# Side-chain replacements in a minibinder for phage minor tail protein G

The target was phage minor tail protein G from Providencia.

Target sequence: MFLKKKEIKIGEEVIILSELTALQRAEYFELLVHQDSELENLKGHALGAKANRHGVEQLTWIVSRSIWNTDRNRDIETIYQEILDNWGDSALKAAFDTASKLSGMSNDSDPSEKEGQEAQEPESLEK

Starting binder sequence: SLEEIRQDFLDFIDEFYEENEEEDPEQIEALVEEMREAVNEIIDEYIAAGNDNESDAIDDIAKAVIKLFRRYVISYSDFIKFVMRLN

This is the structural model for those sequences.
């Protein structure tokens, strides 16, 4: 089954974003656990600086995997660094919001692509 | 004061709610409720303990709220800017 995809426009470019796989979602939450541990002993300015860096990494991690899933021939780290080096905040946030929604990571109770309806038992009798 | 810190965080949370309520009202409402609970619980603990270390309270609240943003998969760059202004 293919991952869900959506096109978005960023400036003059059209970017194709995709749903993250179940493994990629698990890896994202492993990243968050690591980030939590890095904040544990920080205070004041050091805490704010590290948390801000973590925020950029959160957005970039998800967007890079989302793009990579549309073209697995590309090198994931190259995509990641391109985003870090070249994307502005508004573009990154828009892509992040789209990729997160496609991936069901905002805890949507009922994804719209699935009808949410299970197979129905036939009401009419065969005989 | 600790009460001023509480109100500053609650004001940020109210503004965040107003800016985001239309996109996913049930999820944003749940996140906002958890954030308010974390802010109030941490401030109440400091007051009850007689601990008036404002910097530690800000740091504790920031860590708790960041974890909530992350769990809900929502960007928190504006929150960090806000926290940095409190110091």
């Amino acid at each position: 089954m293919f991952l869900k995809k959506k096109e978005i426009k960023i400036g003059e470019e059209v970017i194709i974003l995709s749903e993250l796989t179940a493994l990629q979602r698990a890896e994202y939450f492993e990243l968050l656990v690591h980030q939590d541990s890095e904040l544990e002993n920080l205070k004041g300015h050091a805490l704010g600086a590290k948390a801000n860096r973590h925020g950029v990494e959160q957005l970039t991690w998800i967007v890079s995997r989302s793009i990579w899933n549309t073209d697995r021939n590309r090198d994931i780290e190259t995509i990641y660094q391109e985003i870090l080096d070249n994307w502005g905040d508004s573009a990154l946030k828009a892509a992040f919001d789209t990729a997160s929604k496609l991936s069901g990571m905002s805890n949507d109770s009922d994804p719209s692509e699935k009808e949410g309806q299970e197979a129905q038992e036939p009401e009419s009798l065969e005989k | 004061s600790l009460e001023e810190i509480r109100q500053d965080f609650l004001d940020f949370i109210d503004e965040f709610y107003e800016e985001n309520e239309e996109e996913d009202p049930e999820q944003i409402e749940a996140l906002v409720e958890e954030m308010r609970e974390a802010v109030n619980e941490i401030i109440d603990e400091y007051i009850a303990a007689g601990n008036d270390n404002e910097s530690d309270a800000i740091d504790d609240i920031a860590k708790a709220v960041i974890k909530l943003f992350r769990r809900y998969v929502i960007s928190y760059s504006d929150f960090i800017k806000f926290v940095m202004r409190l110091n």

All structures and effects on binding described here were computed, not measured.

1. With histidine in place of Asp59 and glycine in place of Ile74, the binder ranked lower. Asp59, in helix 3, had lain against target Lys43 and Leu47 and hydrogen-bonded to the Gly44 backbone, while loop residue Ile74 only grazed the target. The mutant could not be placed reliably, and neither replacement could be blamed alone.

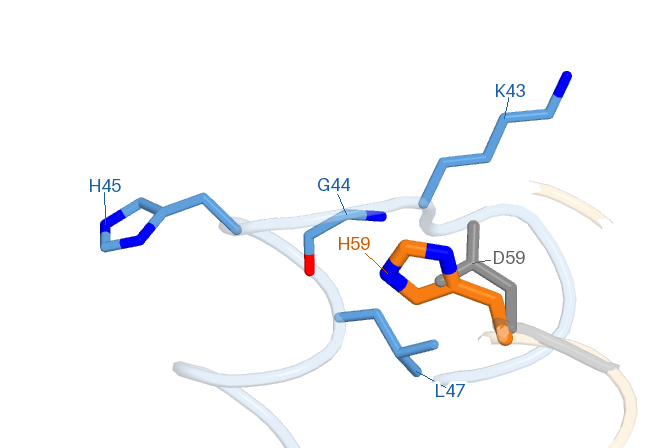
Histidine in place of Asp59, overlaid on the earlier pose near target Lys43, Gly44 and Leu47, with the old side chain gray, the new orange and target residues blue. These views use one predicted model apiece and draw its polar contacts as dashes; the description keeps to bonds found in a majority of the models.

2. Valine in place of Asp59, with alanine in place of Arg70, gave a much lower predicted affinity. Arg70, also in helix 3, had touched target Leu32 and Gln35, formed a salt bridge with Asp36 and hydrogen-bonded to His54. Neither new side chain could make polar bonds, which may explain why no dependable pose emerged.

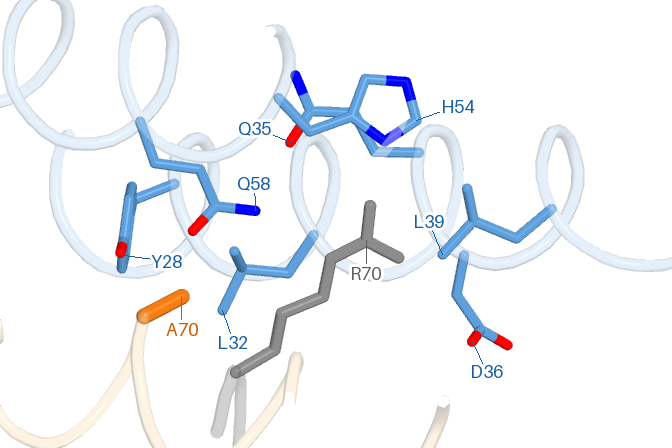
Alanine in place of Arg70, with target Leu32, Gln35, Asp36 and His54.

3. Lysine in place of Arg70 was predicted to stabilize the complex. It kept the packing and the salt bridge to target Asp36, but exchanged the His54 hydrogen bond for one to Gln35 and a backbone hydrogen bond with Tyr28. The slimmer side chain may have fitted more easily. This mutant became the parent sequence.

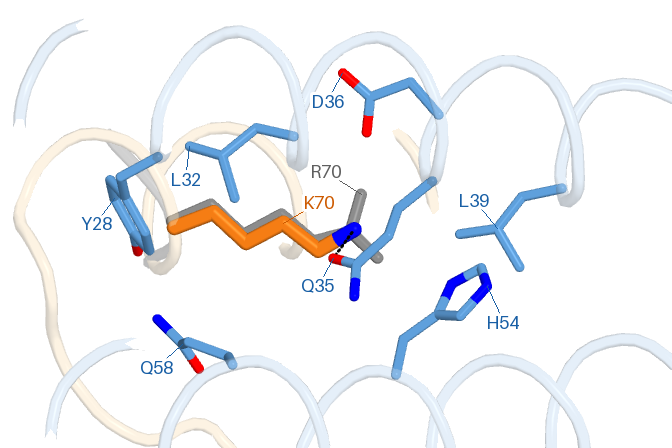
Lysine in place of Arg70, with target Tyr28, Gln35, Asp36 and His54.

4. Aspartate in place of Glu34 was predicted to be harmless. Neither acid held a lasting target contact from this helix 2 position. Binder Ile66 newly met target Leu39 without evident benefit, and the parent sequence was retained.

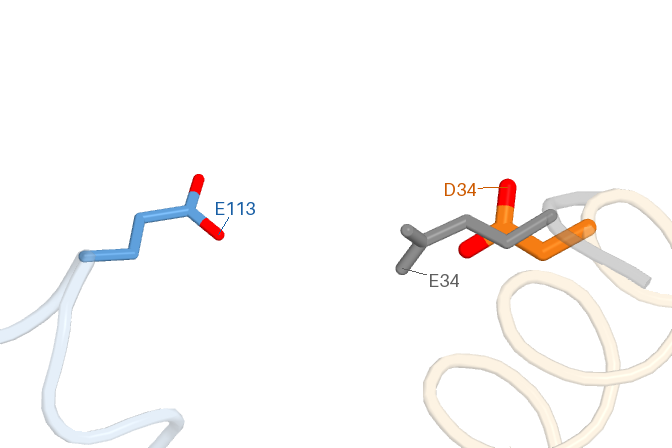
Aspartate in place of Glu34, with target Glu113.

5. A mutant with methionine in place of Asp59 and lysine in place of Arg71 ranked far lower. Its binding mode was uncertain. Arg71, in helix 3, had only brushed target Phe29 and Leu32, so the loss of Asp59 was the likelier cause, though this was not tested separately.

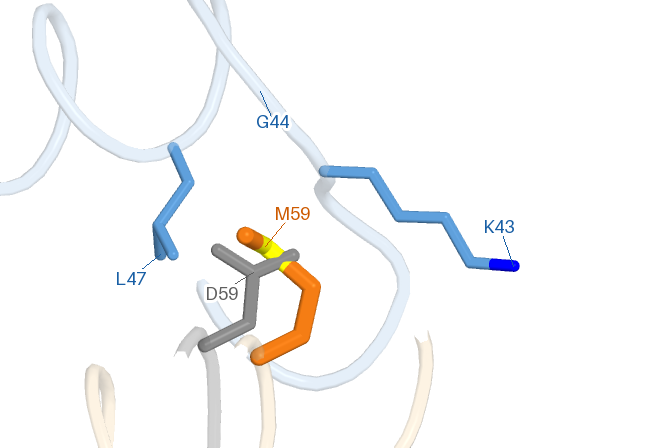
Methionine in place of Asp59, with target Lys43, Gly44 and Leu47.

6. Tyrosine in place of Asp24 left predicted affinity essentially unchanged. The loop aspartate had scarcely reached target Asn107, whereas tyrosine hydrogen-bonded to Asp97 and rested against Lys101 and Ser106. These added contacts brought no clear advantage, and the replacement was not kept.

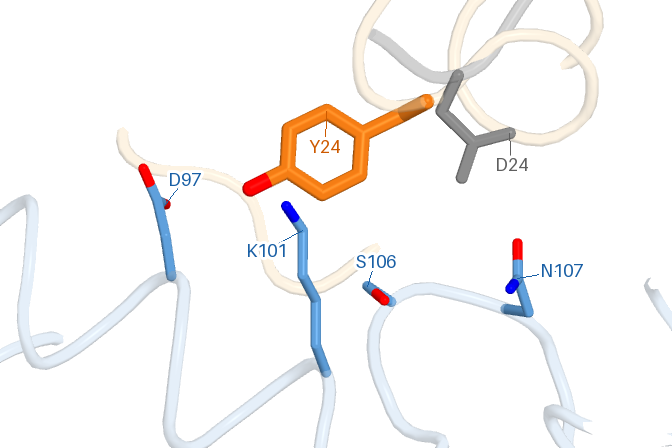
Tyrosine in place of Asp24, with target Asp97, Lys101 and Ser106.

7. The predicted effect of lysine in place of Glu34, together with tyrosine in place of Phe69, was strongly negative. Neither position held the target before or after, suggesting an indirect effect, perhaps through the seating of helix 3, which carried Phe69. Binder Lys70 lost its packing against target Gln35, and binder Tyr76 its hydrogen bond to the Gly55 backbone. Gains elsewhere, including a salt bridge from binder Lys67 to target Glu40, did not compensate.

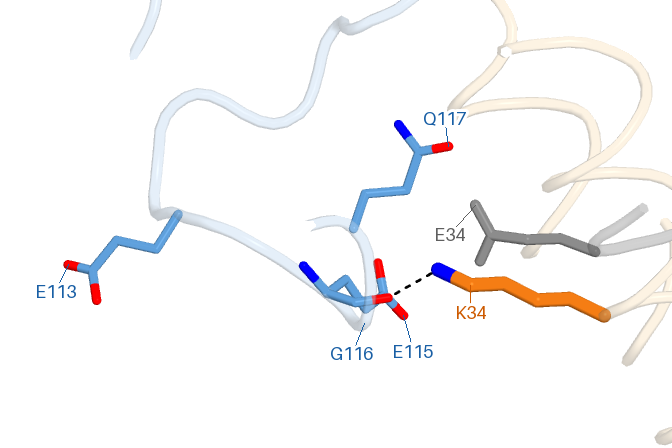
Lysine in place of Glu34, with target Glu113, Glu115 and Gln117.

8. Leucine in place of Tyr72 was predicted to be harmful. Both side chains, at the end of helix 3, merely skimmed the target near Met105. Binder Lys70 and Tyr76 lost the same contacts as in the preceding mutant, so the aromatic ring may have helped position its neighbors.

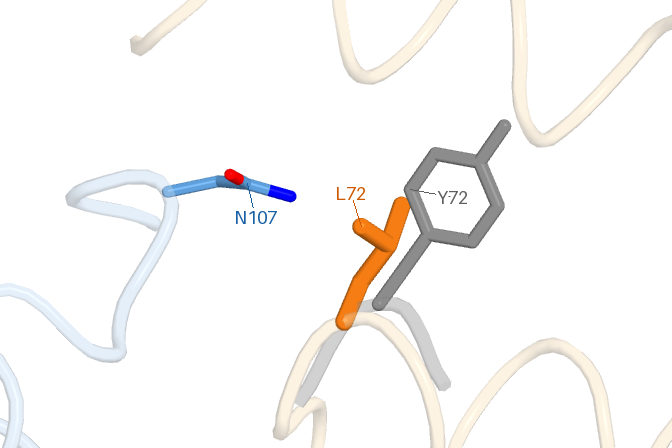
Leucine in place of Tyr72 near target Asn107, with the old binder overlaid on the new pose.

9. With glutamate in place of Lys70, predicted affinity was much higher. Glutamate still touched target Leu32 but gave up the bonds to Tyr28, Gln35 and Asp36, and hydrogen-bonded to Gln58 instead. Binder Tyr76 also moved its hydrogen bond from target Gly55 to Gln58 and leaned against that side chain, while binder Val73 left target Tyr28. The new arrangement around Gln58 apparently outweighed the like charge of nearby Asp36. This mutant became the parent sequence.

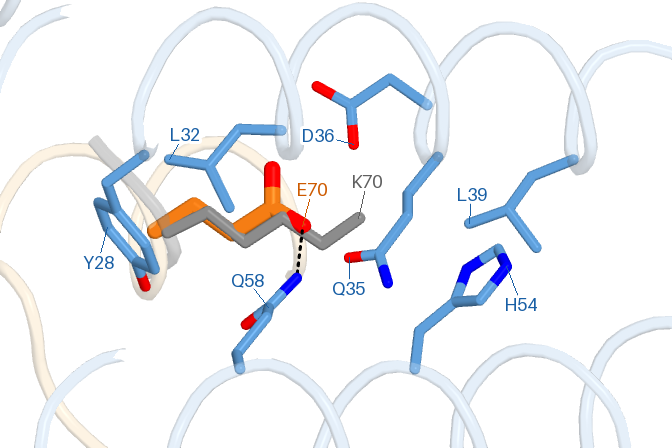
Glutamate in place of Lys70, with target Leu32, Asp36 and Gln58.

10. Arginine in place of Tyr76 was predicted to destabilize the complex. From the loop before helix 4, tyrosine had covered target Gly55 and Gln58 and hydrogen-bonded to the latter. Arginine stayed on Gly55 and bonded to the Ala51 backbone, but left Gln58. A flat, polar ring seemed better suited to this surface than a flexible, charged chain.

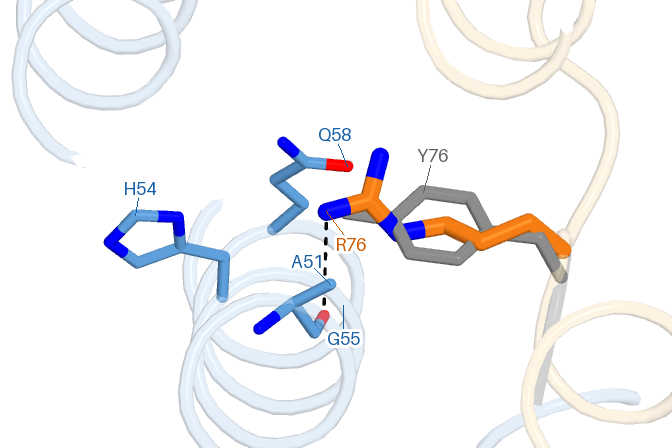
Arginine in place of Tyr76, with target Ala51, Gly55 and Gln58.

11. Tyrosine in place of Lys67 ranked far lower. The helix 3 lysine had rested against target Asp36, and the mutant had no trustworthy pose. A bulky, neutral ring was plausibly a poor substitute for a flexible, positive side chain beside this acid.

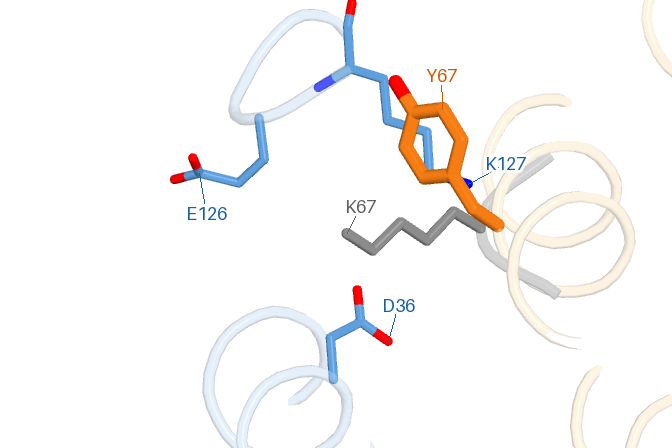
Tyrosine in place of Lys67, overlaid on the earlier pose near target Asp36.

12. The predicted effect of valine in place of Ile74 was neutral. Both branched side chains made only glancing contact with target Phe96, so the extra methylene group seemed dispensable. The parent sequence stayed as it was.

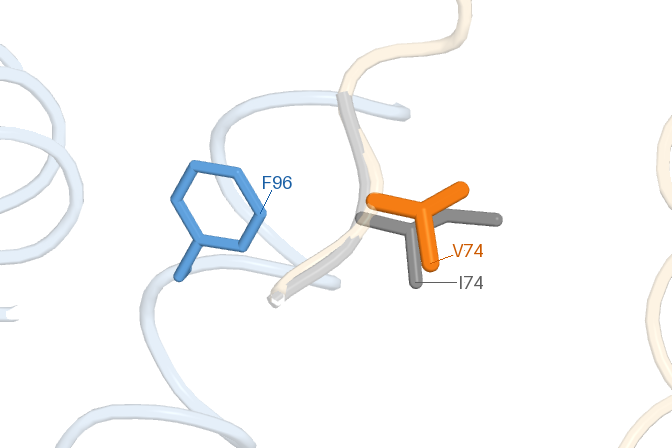
Valine in place of Ile74, with target Phe96.

13. Phenylalanine in place of Ala62, combined with threonine in place of Tyr72, was predicted to be very harmful. Ala62, in helix 3, had hardly reached target Leu47, whereas phenylalanine spread over Leu47, Gly48 and Ala51, and binder Ile80 lost touch with Gly48. Thr72 remained marginal to the interface. Crowding by the new ring, removal of the tyrosine, or both could have been responsible.

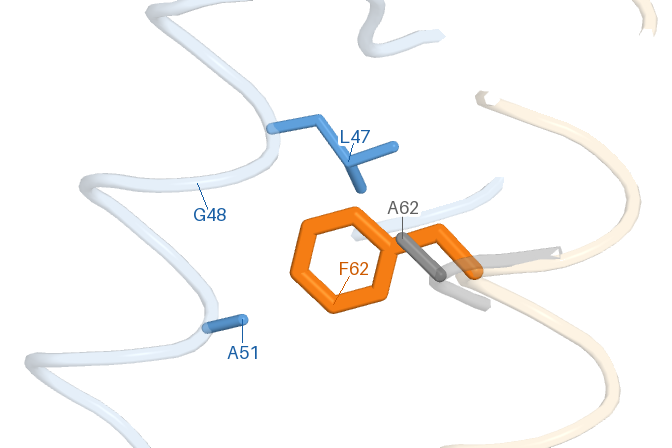
Phenylalanine in place of Ala62, with target Leu47, Gly48 and Ala51.

14. With alanine in place of Glu22 and proline in place of Ser75, the binder ranked higher. Position 22, in helix 1, had no persistent target contact in either form. Proline kept the serine's contacts with target Leu59 and Lys93 and added Phe96, while binder Gln27 settled against target Asn107. The nonpolar ring may have suited this patch and stiffened the loop, although its effect was not isolated. Both replacements entered the parent sequence.

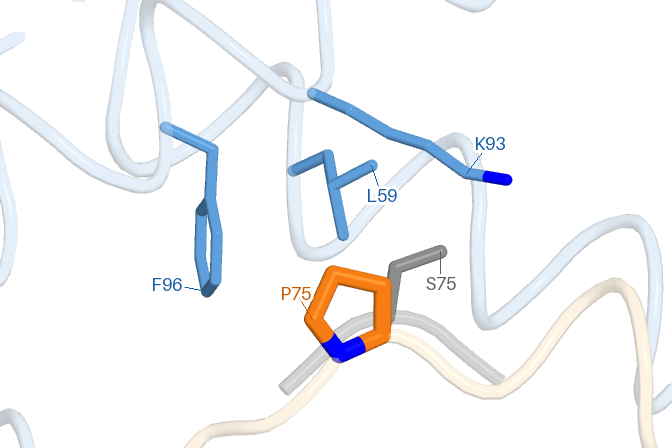
Proline in place of Ser75, with target Leu59, Lys93 and Phe96.

15. Valine in place of Ala62 made little difference to predicted affinity. It met target Leu47 more fully, but binder Ile80 again lost target Gly48. Gain and loss may have cancelled, and alanine was retained.

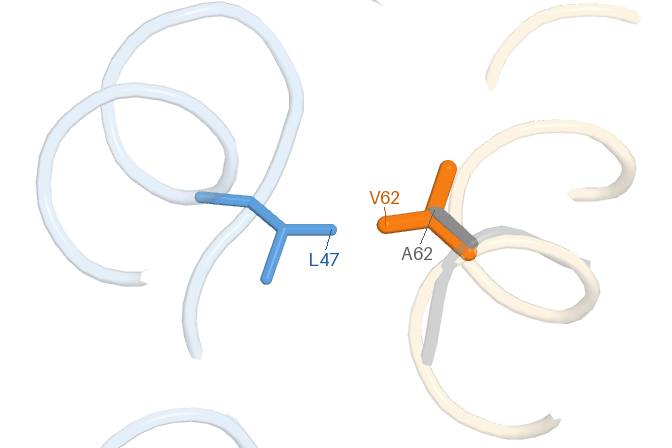
Valine in place of Ala62, with target Leu47.

16. Methionine in place of Glu70 gave a much lower predicted affinity. It preserved the contact with target Leu32 but lost the hydrogen bond to Gln58, and binder Pro75 and Ile80 parted from target Lys93 and Asn52, respectively. The polar link appeared to matter more than relief of the repulsion from target Asp36, even though binder Lys67 now formed a salt bridge there.

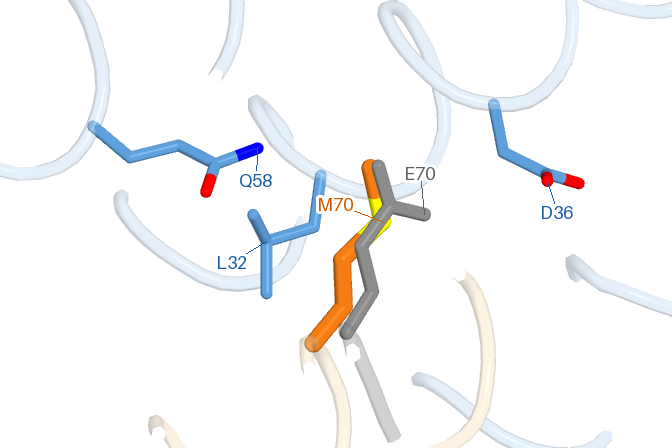
Methionine in place of Glu70, with target Leu32, Asp36 and Gln58.

17. Tyrosine in place of Asp56 and aspartate in place of Glu70 were together predicted to destabilize the complex greatly. In helix 3, the salt bridge from Asp56 to target Lys43 gave way to simple packing. Asp70 still touched target Leu32 and bonded to Gln58, but binder Pro75 lost target Lys93. The cost could not be divided between the missing charge pair and the shorter acid.

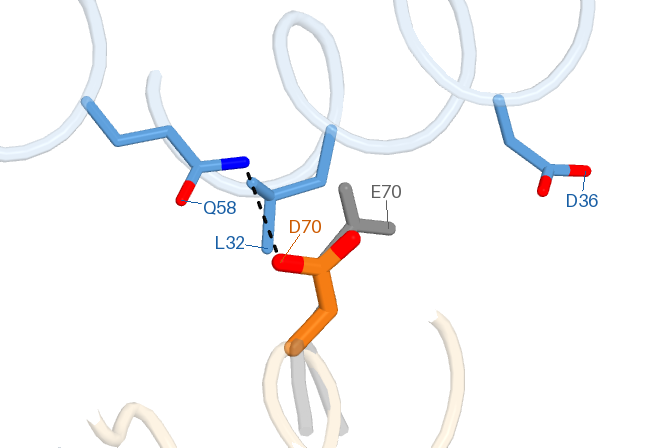
Aspartate in place of Glu70, with target Leu32, Asp36 and Gln58.

18. For serine in place of Gln27, with glutamate in place of Asp59, the predicted effect was strongly negative. Ser27, in helix 2, still touched target Asn107. Glu59 kept the aspartate's contacts and added a salt bridge to target Lys43, so the contacts did not explain the result.

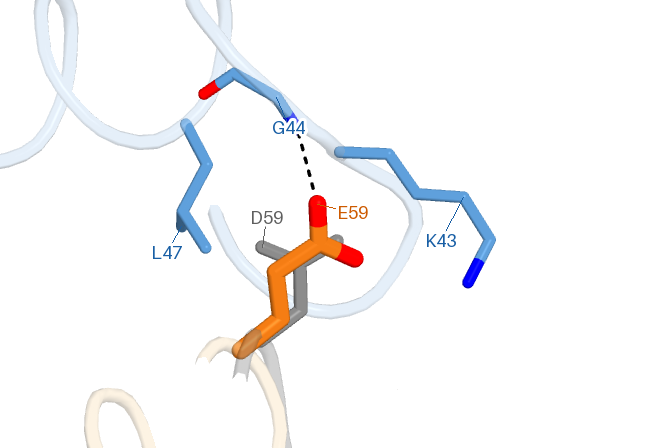
Glutamate in place of Asp59, with target Lys43, Gly44 and Leu47.

19. Serine in place of Glu15 and threonine in place of Ile42 were jointly predicted to be harmless. These positions, in helices 1 and 2, made no lasting target contact before or after. Binder Gln27 slipped from target Asn107 at no apparent cost, and neither replacement was kept.

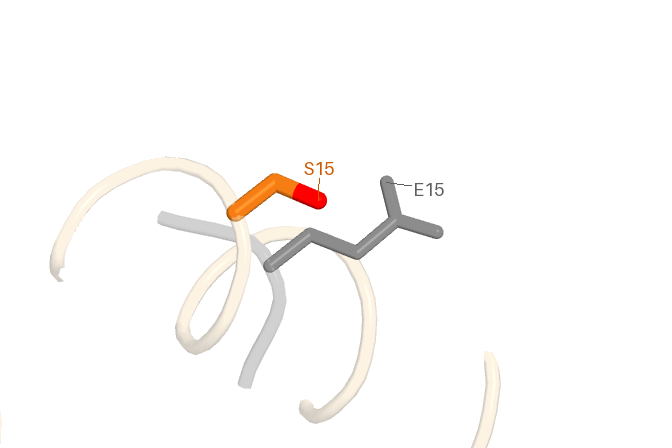
Serine in place of Glu15, with no target residue close enough to be drawn.

The best design was mutant 14, which carried Ala22, Glu70 and Pro75. It ranked far higher than the starting binder, and its interface was predicted with confidence.

Final binder sequence: SLEEIRQDFLDFIDEFYEENEAEDPEQIEALVEEMREAVNEIIDEYIAAGNDNESDAIDDIAKAVIKLFERYVIPYSDFIKFVMRLN

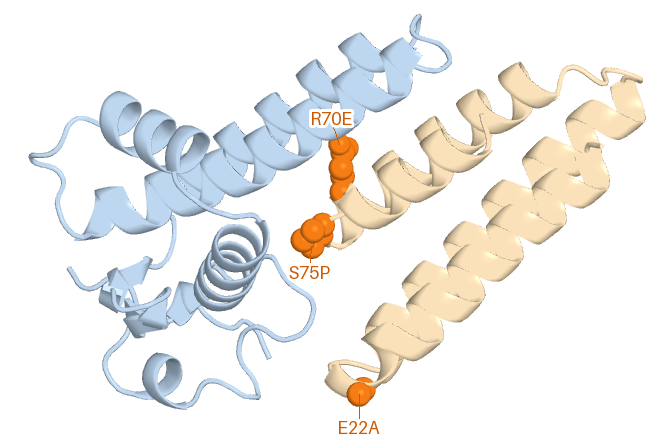
The final complex, with the target pale blue, the binder pale orange and side chains that differ from the start as orange spheres.

The predictions favored an interface carried by helix 3, the following loop and helix 4. At its center, they preferred glutamate at binder position 70 and tyrosine at 76, both hydrogen-bonded to target Gln58. Proline at 75, against target Leu59, Lys93 and Phe96, was favored in combination with Ala22. Binder Ile80 and Met84 covered the surface around target Gly48, and binder Lys63 bonded to the backbone of target Glu40 and Leu42, but these were never varied.

The predictions also favored keeping binder Lys67 beside target Asp36, the aromatic Tyr72, and the short acids Asp56 and Asp59 near target Lys43, although the acids were replaced only in double mutants. They disfavored methionine at 70, arginine at 76 and tyrosine at 67, and gave no reward for added bulk at 24 or 62. Extra contacts or salt bridges alone were no reliable guide to higher predicted affinity.